Mutating an antibody Fv against a protein adenylyltransferase

An arginine in a loop of the target, a protein adenylyltransferase, marked one end of the site, where the antibody's light-chain CDR1 met it. The heavy-chain loops covered a largely hydrophobic helical surface nearby. All structures and outcomes here were computed by structure prediction, and none was measured.

Target sequence: MITLEDARRVIREHFDELRKLYGVKDIEIFGSYARNEQRTDSDLDLLVEFEQPVGLLTISMLQVHLSELLGVEVDVVPKNSLRKELWDEVSREAVKV

Starting Fv: VH: QVQLVQSGAEVKKPGSSVKVSCKASGGTKTISVNSWVRQAPGQGLEWMGWIFEVIGSTNYAQKFQGRVIITADESSNTAYMELNSLKSEDTAVYYCAKLLIYYPDDEEDTEIDEFEIWGQGTMVTVSS VL: DIVLTQTPLSLPVSLGDQASISCRSSQSLQYKYYDADLHWYLQKPGQSPKLLIYKTSERASGVPDRFSGSGSGTDFTLKISRVEAEDLGVYFCSQLQKTLPQTFGAGTKLELK

Co-folded model of the target and the binder:
Amino acid sequence: MITLEDARRVIREHFDELRKLYGVKDIEIFGSYARNEQRTDSDLDLLVEFEQPVGLLTISMLQVHLSELLGVEVDVVPKNSLRKELWDEVSREAVKV
Amino acid sequence: QVQLVQSGAEVKKPGSSVKVSCKASGGTKTISVNSWVRQAPGQGLEWMGWIFEVIGSTNYAQKFQGRVIITADESSNTAYMELNSLKSEDTAVYYCAKLLIYYPDDEEDTEIDEFEIWGQGTMVTVSS
Amino acid sequence: DIVLTQTPLSLPVSLGDQASISCRSSQSLQYKYYDADLHWYLQKPGQSPKLLIYKTSERASGVPDRFSGSGSGTDFTLKISRVEAEDLGVYFCSQLQKTLPQTFGAGTKLELK
């Protein structure tokens, strides 16, 4: 089980690659990891801003790539696709990588 | 501009193996997923597996786990699907598909387009 | 695995008819934070499949606007407002989720009466 700081460090180390490959502009961590409440089977929830809109397959490839790097299941949520009713909750807890 | 050309038709005996090649010409190597799908005569499409070429990660359908090996050779722009322990029900047309994400890194592109390109198919017949 | 059920399996039409094809998933494609999408493919006789609709409703490059996709959750629909001869063939719905395997519906054959 990795910590919030472990996830931030690894993502930062690979950020230039992620930007080049997937058009990632910004990444924030939210959910249980951001609250330090993660369990062994918790997904790492990432709120991702892209330089331009992307399709589901790009999201899936980014998820697979990050899951391999981090050794945990990653859930990539495009910032512009986030359900409106969840905006306040997610925005309050999101932690910049 | 990207084209996928697959190797030719094959006739195989039960218990043998087949390795189908899928060569890409042209295009970018920015992001690529090589996917394999088969279609038995008169039947629908059945996904077999894929390789995320950037990281070399493979994912196989449960039905084919242990029998299928998907690889990619970057130097030749060729992906391969090997299916072992062939049975008569493996008789099908085998398609490769390649997803190319056109990733704009210049001023002319407005958004990322996801291209999906399929090869022509390779008929594999398994008969005694 | 997610099972996609298409109806009808065969759809006889006359040229100029409207056509409607249904795809139902065994699990909701609505995730907690956002919706996953459904794709549609057309396979013409003797050809490999070709992407027709992605993200449930977005037409792939070169696809005429007589094709439209809609739906959410478990129920998705492809419509053709005026069937033309080049539209004949087998239509497949397909889904791709996170790390789950890609799956296809069984196909709907659009054919002349």
């Amino acid at each position: 089980m990795i910590t919030l700081e472990d996830a931030r460090r690894v993502i930062r180390e690979h950020f230039d690659e992620l930007r080049k490959l997937y058009g990632v502009k910004d990444i924030e961590i939210f959910g249980s990891y951001a609250r330090n409440e993660q369990r062994t089977d918790s997904d790492l929830d990432l709120l991702v801003e892209f330089e331009q809109p992307v399709g589901l397959l790009t999201i899936s490839m980014l998820q697979v790539h990050l899951s391999e790097l981090l050794g945990v299941e990653v859930d990539v949520v495009p910032k512009n696709s986030l359900r409106k009713e969840l905006w306040d909750e997610v925005s309050r807890e999101a932690v910049k990588v | 501009q990207v084209q996928l050309v697959q190797s030719g038709a094959e006739v195989k005996k039960p218990g043998s193996s087949v390795k189908v090649s899928c060569k890409a010409s042209g295009g970018t190597k920015t992001i690529s997923v090589n996917s394999w799908v088969r279609q038995a005569p008169g039947q629908g499409l059945e996904w077999m597996g894929w390789i995320f070429e950037v990281i070399g990660s493979t994912n196989y359908a449960q039905k084919f786990q242990g029998r299928v090996i998907i690889t990619a050779d970057e130097s030749s722009n060729t992906a391969y699907m090997e299916l072992n322990s062939l049975k008569s029900e493996d008789t099908a047309v085998y398609y490769c598909a390649k997803l190319l994400i056109y990733y704009p890194d210049d001023e002319e592109d407005t958004e990322i387009d996801e291209f999906e390109i399929w090869g022509q198919g390779t008929m594999v017949t398994v008969s005694s | 695995d997610i099972v996609l059920t298409q109806t009808p399996l065969s759809l006889p039409v006359s040229l100029g008819d409207q056509a409607s094809i249904s795809c139902r998933s065994s699990q909701s494609l609505q995730y907690k934070y956002y919706d996953a999408d459904l794709h549609w493919y057309l396979q013409k006789p003797g050809q490999s499949p070709k992407l027709l609709i992605y993200k449930t409703s977005e037409r792939a490059s070169g696809v005429p606007d007589r094709f439209s996709g809609s739906g959410s959750g478990t129920d998705f629909t492809l419509k053709i407002s005026r069937v033309e001869a080049e539209d004949l063939g087998v239509y497949f719905c397909s889904q791709l989720q996170k790390t789950l395997p890609q799956t296809f519906g069984a196909g709907t054959k659009l054919e002349l009466k």

Numbering is sequential along each chain. Each trial was made from, and compared with, the best design so far, called the template.

Trial 1 combined heavy-chain Phe52Ser and Ile101Trp with light-chain Tyr33Thr. The predicted interaction with the target was greatly weakened. No reliable pose emerged. Phe52 and Ile101 had both rested on target Met61, while Tyr33 had lain among target Phe30, Val77, Leu82 and Leu86. Shrinking two aromatics probably cost hydrophobic contact, though no mutation could be blamed alone.

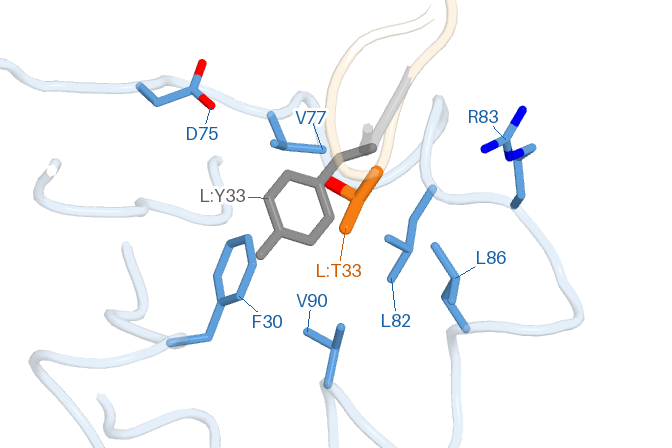
Light-chain Tyr33Thr near target Phe30, Val77, Leu82 and Leu86, with the old side chain gray, the new one orange and target residues blue. These views use one predicted model apiece and draw its polar contacts as dashes; some don't hold up in repeat predictions, and the text doesn't count them.

Trial 2 made heavy-chain Phe52Tyr and Ile112Asp with light-chain Leu100Ala. Modelled engagement of the target intensified. Tyr52, in CDR2, kept the phenylalanine's contacts with target Met61 and Val64, and neither Asp112 nor Ala100 made steady contact. Heavy-chain Tyr102 newly settled against target Tyr22 and Gly23, but the source of the gain was unclear. All three mutations entered the template.

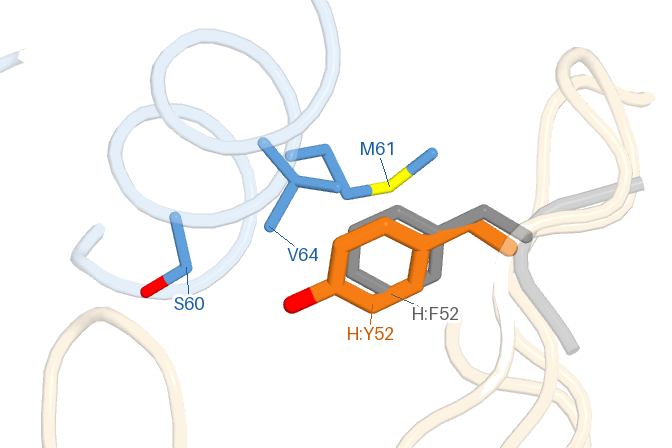
Heavy-chain Phe52Tyr beside target Ser60, Met61 and Val64.

Trial 3 made light-chain Thr99Ile, in CDR3. The binder showed a loss in predicted affinity. Threonine had only grazed target Gln63. Isoleucine reached target Val64, but neighboring light-chain Lys98 lost its salt bridge to target Asp75, apparently a poor exchange.

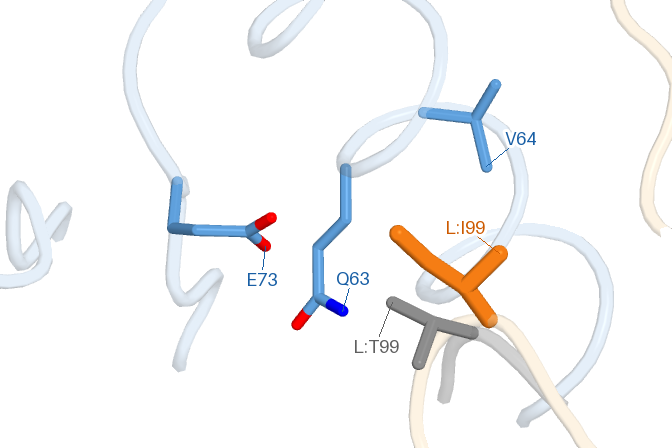
Light-chain Thr99Ile near target Gln63 and Val64.

Trial 4 combined heavy-chain Pro104Asp and Asp112Val with light-chain Lys98Thr. Computed binding was much lower. Thr98 kept a hydrogen bond to target Gln63 but, being short and neutral, could not pair with target Asp75. The heavy-chain positions had little contact before or after, although nearby Tyr102 left target Tyr22 and Gly23. Either loss could have contributed.

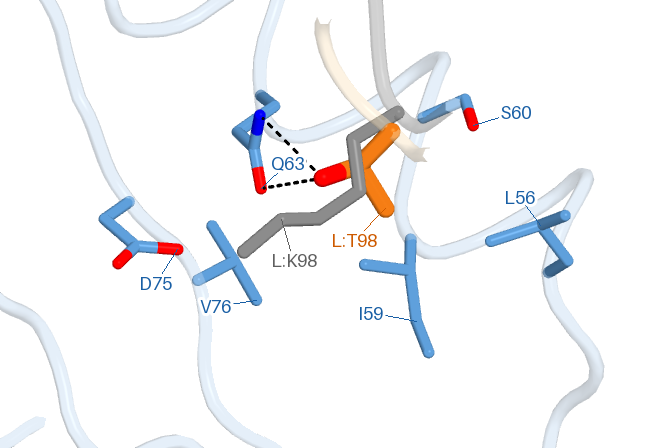
Light-chain Lys98Thr near target Ser60, Gln63 and Asp75.

Trial 5 made heavy-chain Ile31Leu with light-chain Tyr33Leu and Asp35His. This variant was predicted to be a far weaker binder than the template. It had no dependable pose. Ile31 had touched target Leu21, Tyr33 had occupied its hydrophobic patch, and Asp35 had paired with target Arg83. Losing the ring and the charge together was a plausible cause.

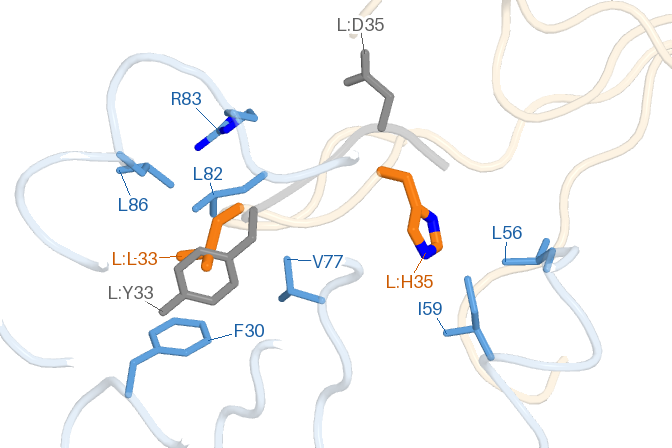
Light-chain Tyr33Leu and Asp35His near target Phe30, Val77, Arg83 and Leu86.

Trial 6 made light-chain Asp35Trp alone. The modelled interaction was sharply weakened. Again the complex could not be placed with confidence. A bulky neutral ring had replaced the carboxylate facing target Arg83, suggesting that this CDR1 position needed its charge, its small size or both.

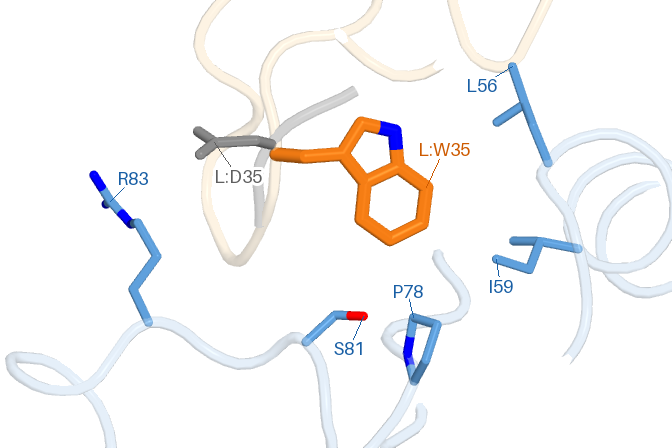
Light-chain Asp35Trp near target Pro78, Ser81 and Arg83.

Trial 7 combined heavy-chain Asp112Arg with light-chain Tyr33Trp and Lys98Ser. Predicted engagement waned. Arg112 gained hydrogen bonds to the target backbone from Arg19 to Leu21 and a salt bridge to target Glu51. Trp33 added target Asp45 and Val90 to the tyrosine's contacts. However, the light-chain salt bridges to target Asp75 and Arg83 both disappeared, and the additions seemingly did not compensate.

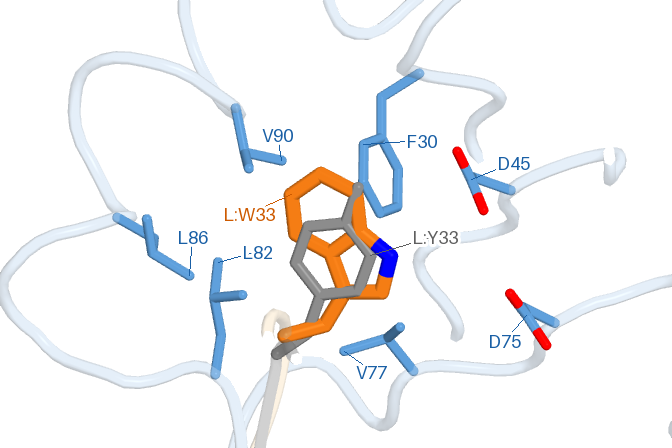
Light-chain Tyr33Trp among target Phe30, Asp45, Val77, Leu86 and Val90.

Trial 8 made heavy-chain Leu100Ser, Ile101Arg and Glu114Lys, all in CDR3. Predicted affinity was about level with the template, which was retained. Arg101 gave up isoleucine's contacts with target Leu57 and Met61 but hydrogen-bonded to the backbone of target Lys20 and Leu21. Positions 100 and 114 made little or no contact either way. Polar bonds may have offset the lost packing.

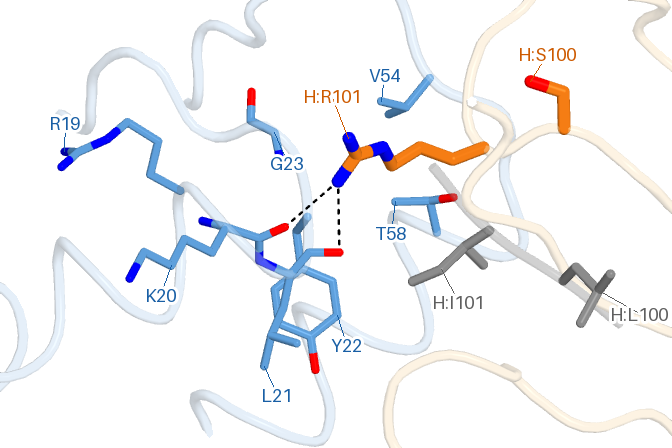
Heavy-chain Ile101Arg and Leu100Ser near target Lys20, Leu21, Tyr22 and Thr58.

Trial 9 made light-chain Gln30Tyr, in CDR1. Computed binding was lower. Tyrosine lay against target Arg83, as glutamine had, and added a hydrogen bond to it. Yet that arginine lost its bonds to the backbone of light-chain Tyr31 and Lys32 and its salt bridge with Asp35. The ring appeared to disrupt a better arrangement.

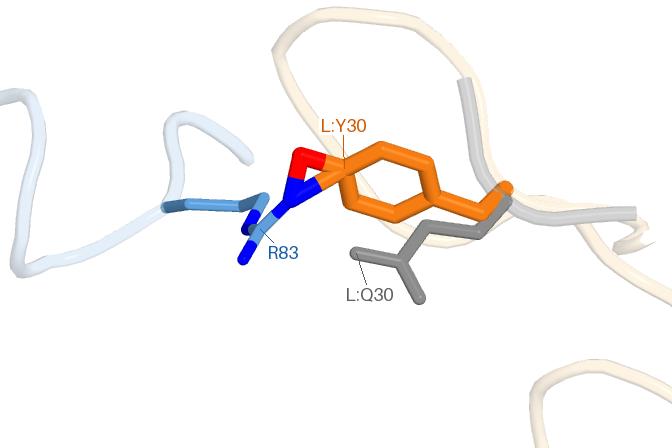
Light-chain Gln30Tyr beside target Arg83.

Trial 10 made heavy-chain Ile31Asn, in CDR1. This variant was predicted to be a far stronger binder than the template. Isoleucine had simply leaned on target Leu21, whereas the asparagine amide hydrogen-bonded to its backbone, probably satisfying an exposed carbonyl near the helix end. Heavy-chain Asp105 also gained a backbone hydrogen bond to target Gln52. Asn31 was carried forward.

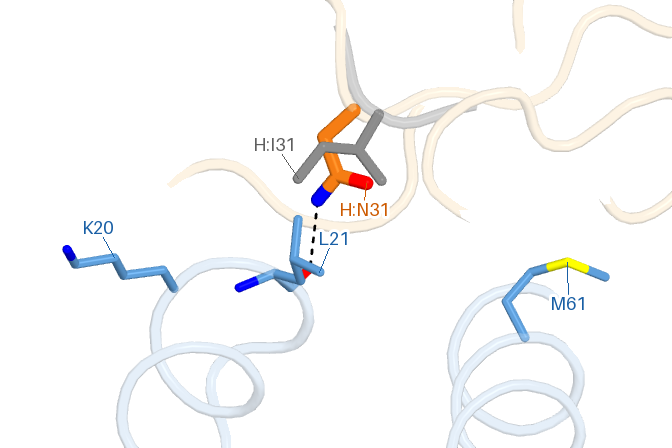
Heavy-chain Ile31Asn near target Lys20, Leu21 and Met61.

Trial 11 combined heavy-chain Ile55Phe, Ile101Leu and Tyr102Asn. The predicted interaction was greatly weakened. Leu101 preserved the isoleucine's contacts, while Phe55 kept target His65 but lost Val64. Tyr102 had covered target Leu21, Tyr22, Gly23 and Gln52, a surface the small asparagine hardly reached. That was the likeliest cause, though it was not isolated.

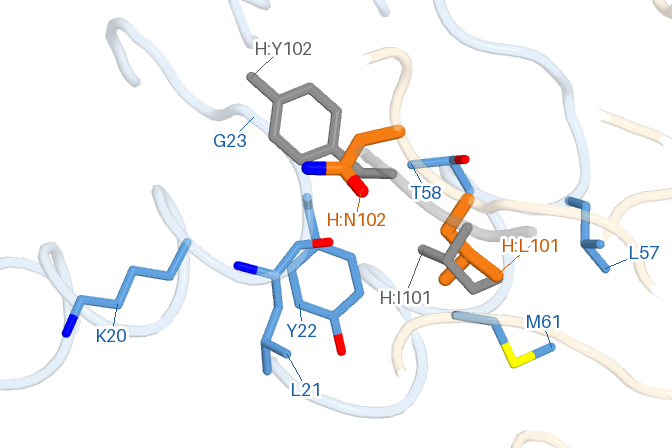
Heavy-chain Ile101Leu and Tyr102Asn near target Leu21, Tyr22, Gly23 and Met61.

Trial 12 made heavy-chain Leu99Thr with light-chain Asp37Glu and Glu58Asn. Modelled engagement intensified. Thr99 still touched target Leu57, Glu37 still lay against target Leu56 and bonded to its backbone, and position 58 remained without steady contact. The contacts did not explain the gain. All three mutations joined the template.

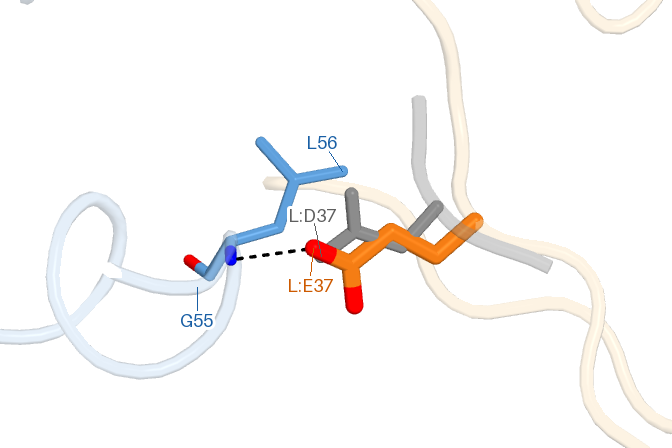
Light-chain Asp37Glu beside target Gly55 and Leu56.

Trial 13 made heavy-chain Tyr52Val. The binder showed a large loss in predicted affinity. In this template, Tyr52 lay against target Tyr22 and Met61 and hydrogen-bonded to Tyr22. Valine reached only Met61, and heavy-chain Asn31 lost its bond to target Leu21. The tyrosine thus seemed to support its neighbors as well as make its own contacts.

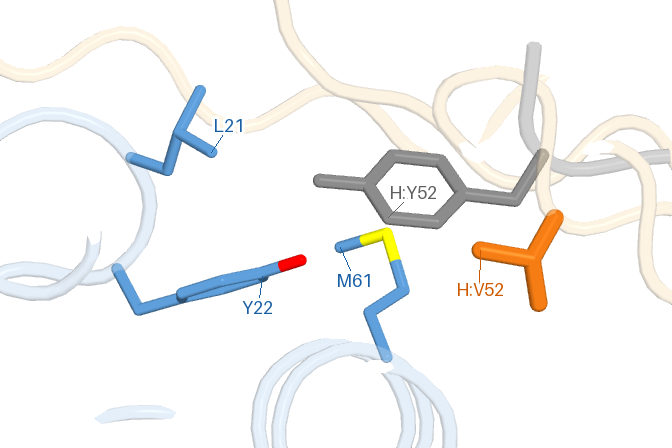
Heavy-chain Tyr52Val near target Leu21, Tyr22 and Met61.

Trial 14 combined light-chain Asp35Arg, Lys55Pro and Leu96Asn. Computed binding was lower. Arg35 made no steady contact where aspartate had paired with target Arg83, consistent with repulsion between like charges. Lys55 and Leu96 had only brushed the target between Val54 and Leu57, and their replacements touched it even less.

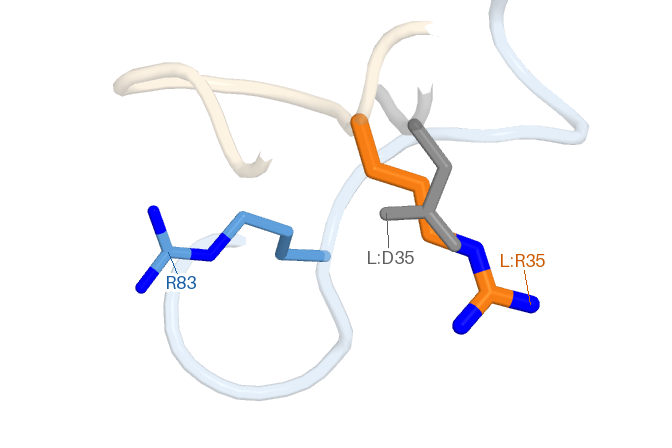
Light-chain Asp35Arg near target Arg83.

Trial 15 made heavy-chain Tyr52Asp. This variant was predicted to be a far weaker binder. Aspartate lost the tyrosine's contacts with target Tyr22 and Met61, the pose shifted, and heavy-chain Trp50 also left Met61. A short, charged side chain was presumably unsuited to this hydrophobic surface.

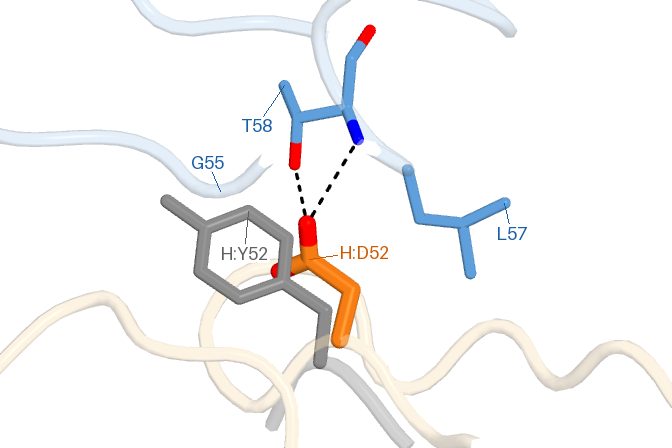
Heavy-chain Tyr52Asp with target Gly55, Leu57 and Thr58, the old binder superimposed on the new pose.

Trial 16 made heavy-chain Tyr52Ile with light-chain Tyr31Phe and Tyr34Arg. The modelled interaction was sharply weakened. In a shifted pose, Ile52 touched target Met61 and Val64 but not Tyr22. Phe31 kept its backbone bond to target Arg83, and Arg34 traded target Leu56 for contacts including a salt bridge to Asp75. Light-chain Asp35 lost its pairing with Arg83. The result fitted a preference for a ring at heavy-chain position 52 without isolating it.

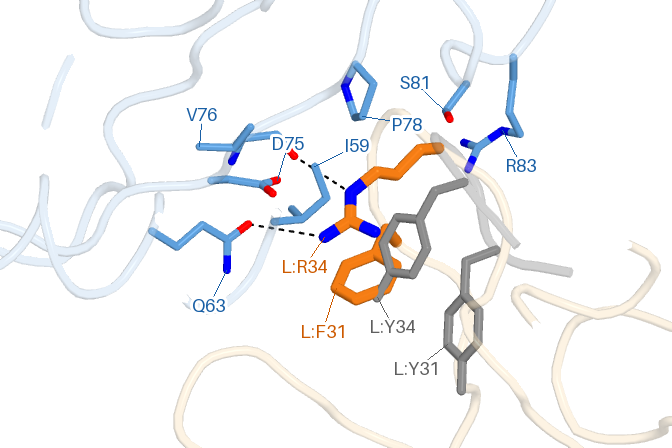
Light-chain Tyr34Arg and Tyr31Phe near target Gln63, Asp75, Val76 and Arg83.

Trial 17 combined heavy-chain Asn31Val and Tyr102Leu with light-chain Tyr33Asn. Predicted engagement waned steeply. Val31 touched target Leu21 without the hydrogen bond, Leu102 lost the surface around target Tyr22, and Asn33 left the patch around target Phe30. The pose moved, probably because several anchors went at once.

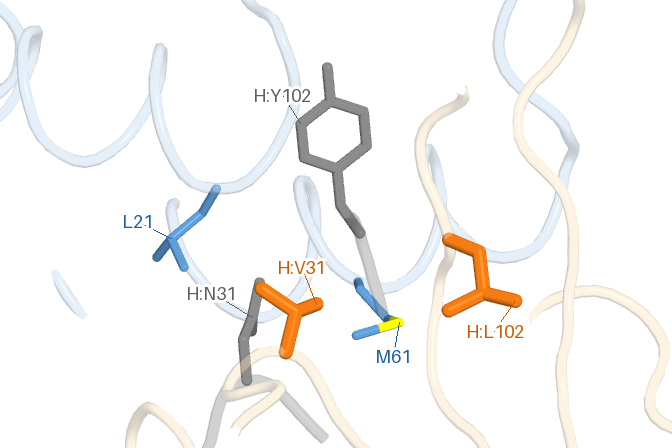
Heavy-chain Tyr102Leu and Asn31Val with target Leu21 and Met61, the old binder superimposed on the new pose.

Trial 18 made heavy-chain Thr99Tyr and Ile101Val with light-chain Tyr33Asp. The binder showed a loss in predicted affinity. Tyr99 only grazed target Leu57, which threonine had rested on, while Val101 kept most of isoleucine's contacts. Asp33 abandoned the hydrophobic patch, likely a poor home for a carboxylate. The pose shifted, and the light-chain backbone bonds to target Arg83 were lost.

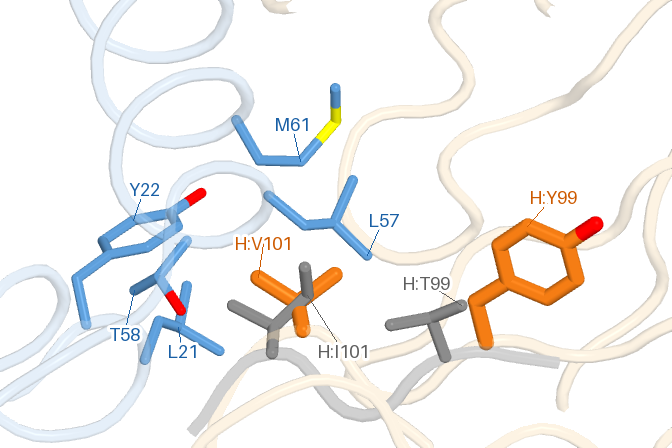
Heavy-chain Ile101Val and Thr99Tyr near target Tyr22, Leu57, Thr58 and Met61.

The best design came from trial 12. It carried heavy-chain Ile31Asn, Phe52Tyr, Leu99Thr and Ile112Asp with light-chain Asp37Glu, Glu58Asn and Leu100Ala. It was predicted to bind far better than the starting Fv, with a confidently modelled interface.

Final Fv: VH: QVQLVQSGAEVKKPGSSVKVSCKASGGTKTNSVNSWVRQAPGQGLEWMGWIYEVIGSTNYAQKFQGRVIITADESSNTAYMELNSLKSEDTAVYYCAKTLIYYPDDEEDTEDDEFEIWGQGTMVTVSS VL: DIVLTQTPLSLPVSLGDQASISCRSSQSLQYKYYDAELHWYLQKPGQSPKLLIYKTSNRASGVPDRFSGSGSGTDFTLKISRVEAEDLGVYFCSQLQKTAPQTFGAGTKLELK

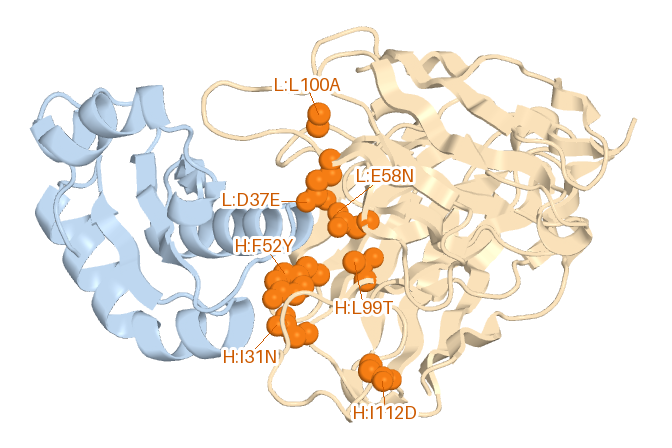
The final complex, with the target pale blue, the binder pale orange and side chains that differ from the start as orange spheres.

On the heavy-chain side, the predictions favored asparagine at position 31, bonding to the backbone of target Leu21, and tyrosine at 52, spanning target Tyr22 and Met61. Single mutations supported both choices. Combined mutations suggested keeping Tyr102 over target Tyr22 and Gly23, while position 101 appeared more tolerant.

On the light-chain side, they favored aspartate at 35 opposite target Arg83, lysine at 98 opposite target Asp75, and, with less direct evidence, tyrosine at 33 among target Phe30, Val77, Leu82 and Leu86. They disfavored replacing the interface tyrosines with smaller side chains, placing bulk or positive charge at light-chain position 35, and adding contacts at the expense of either salt bridge.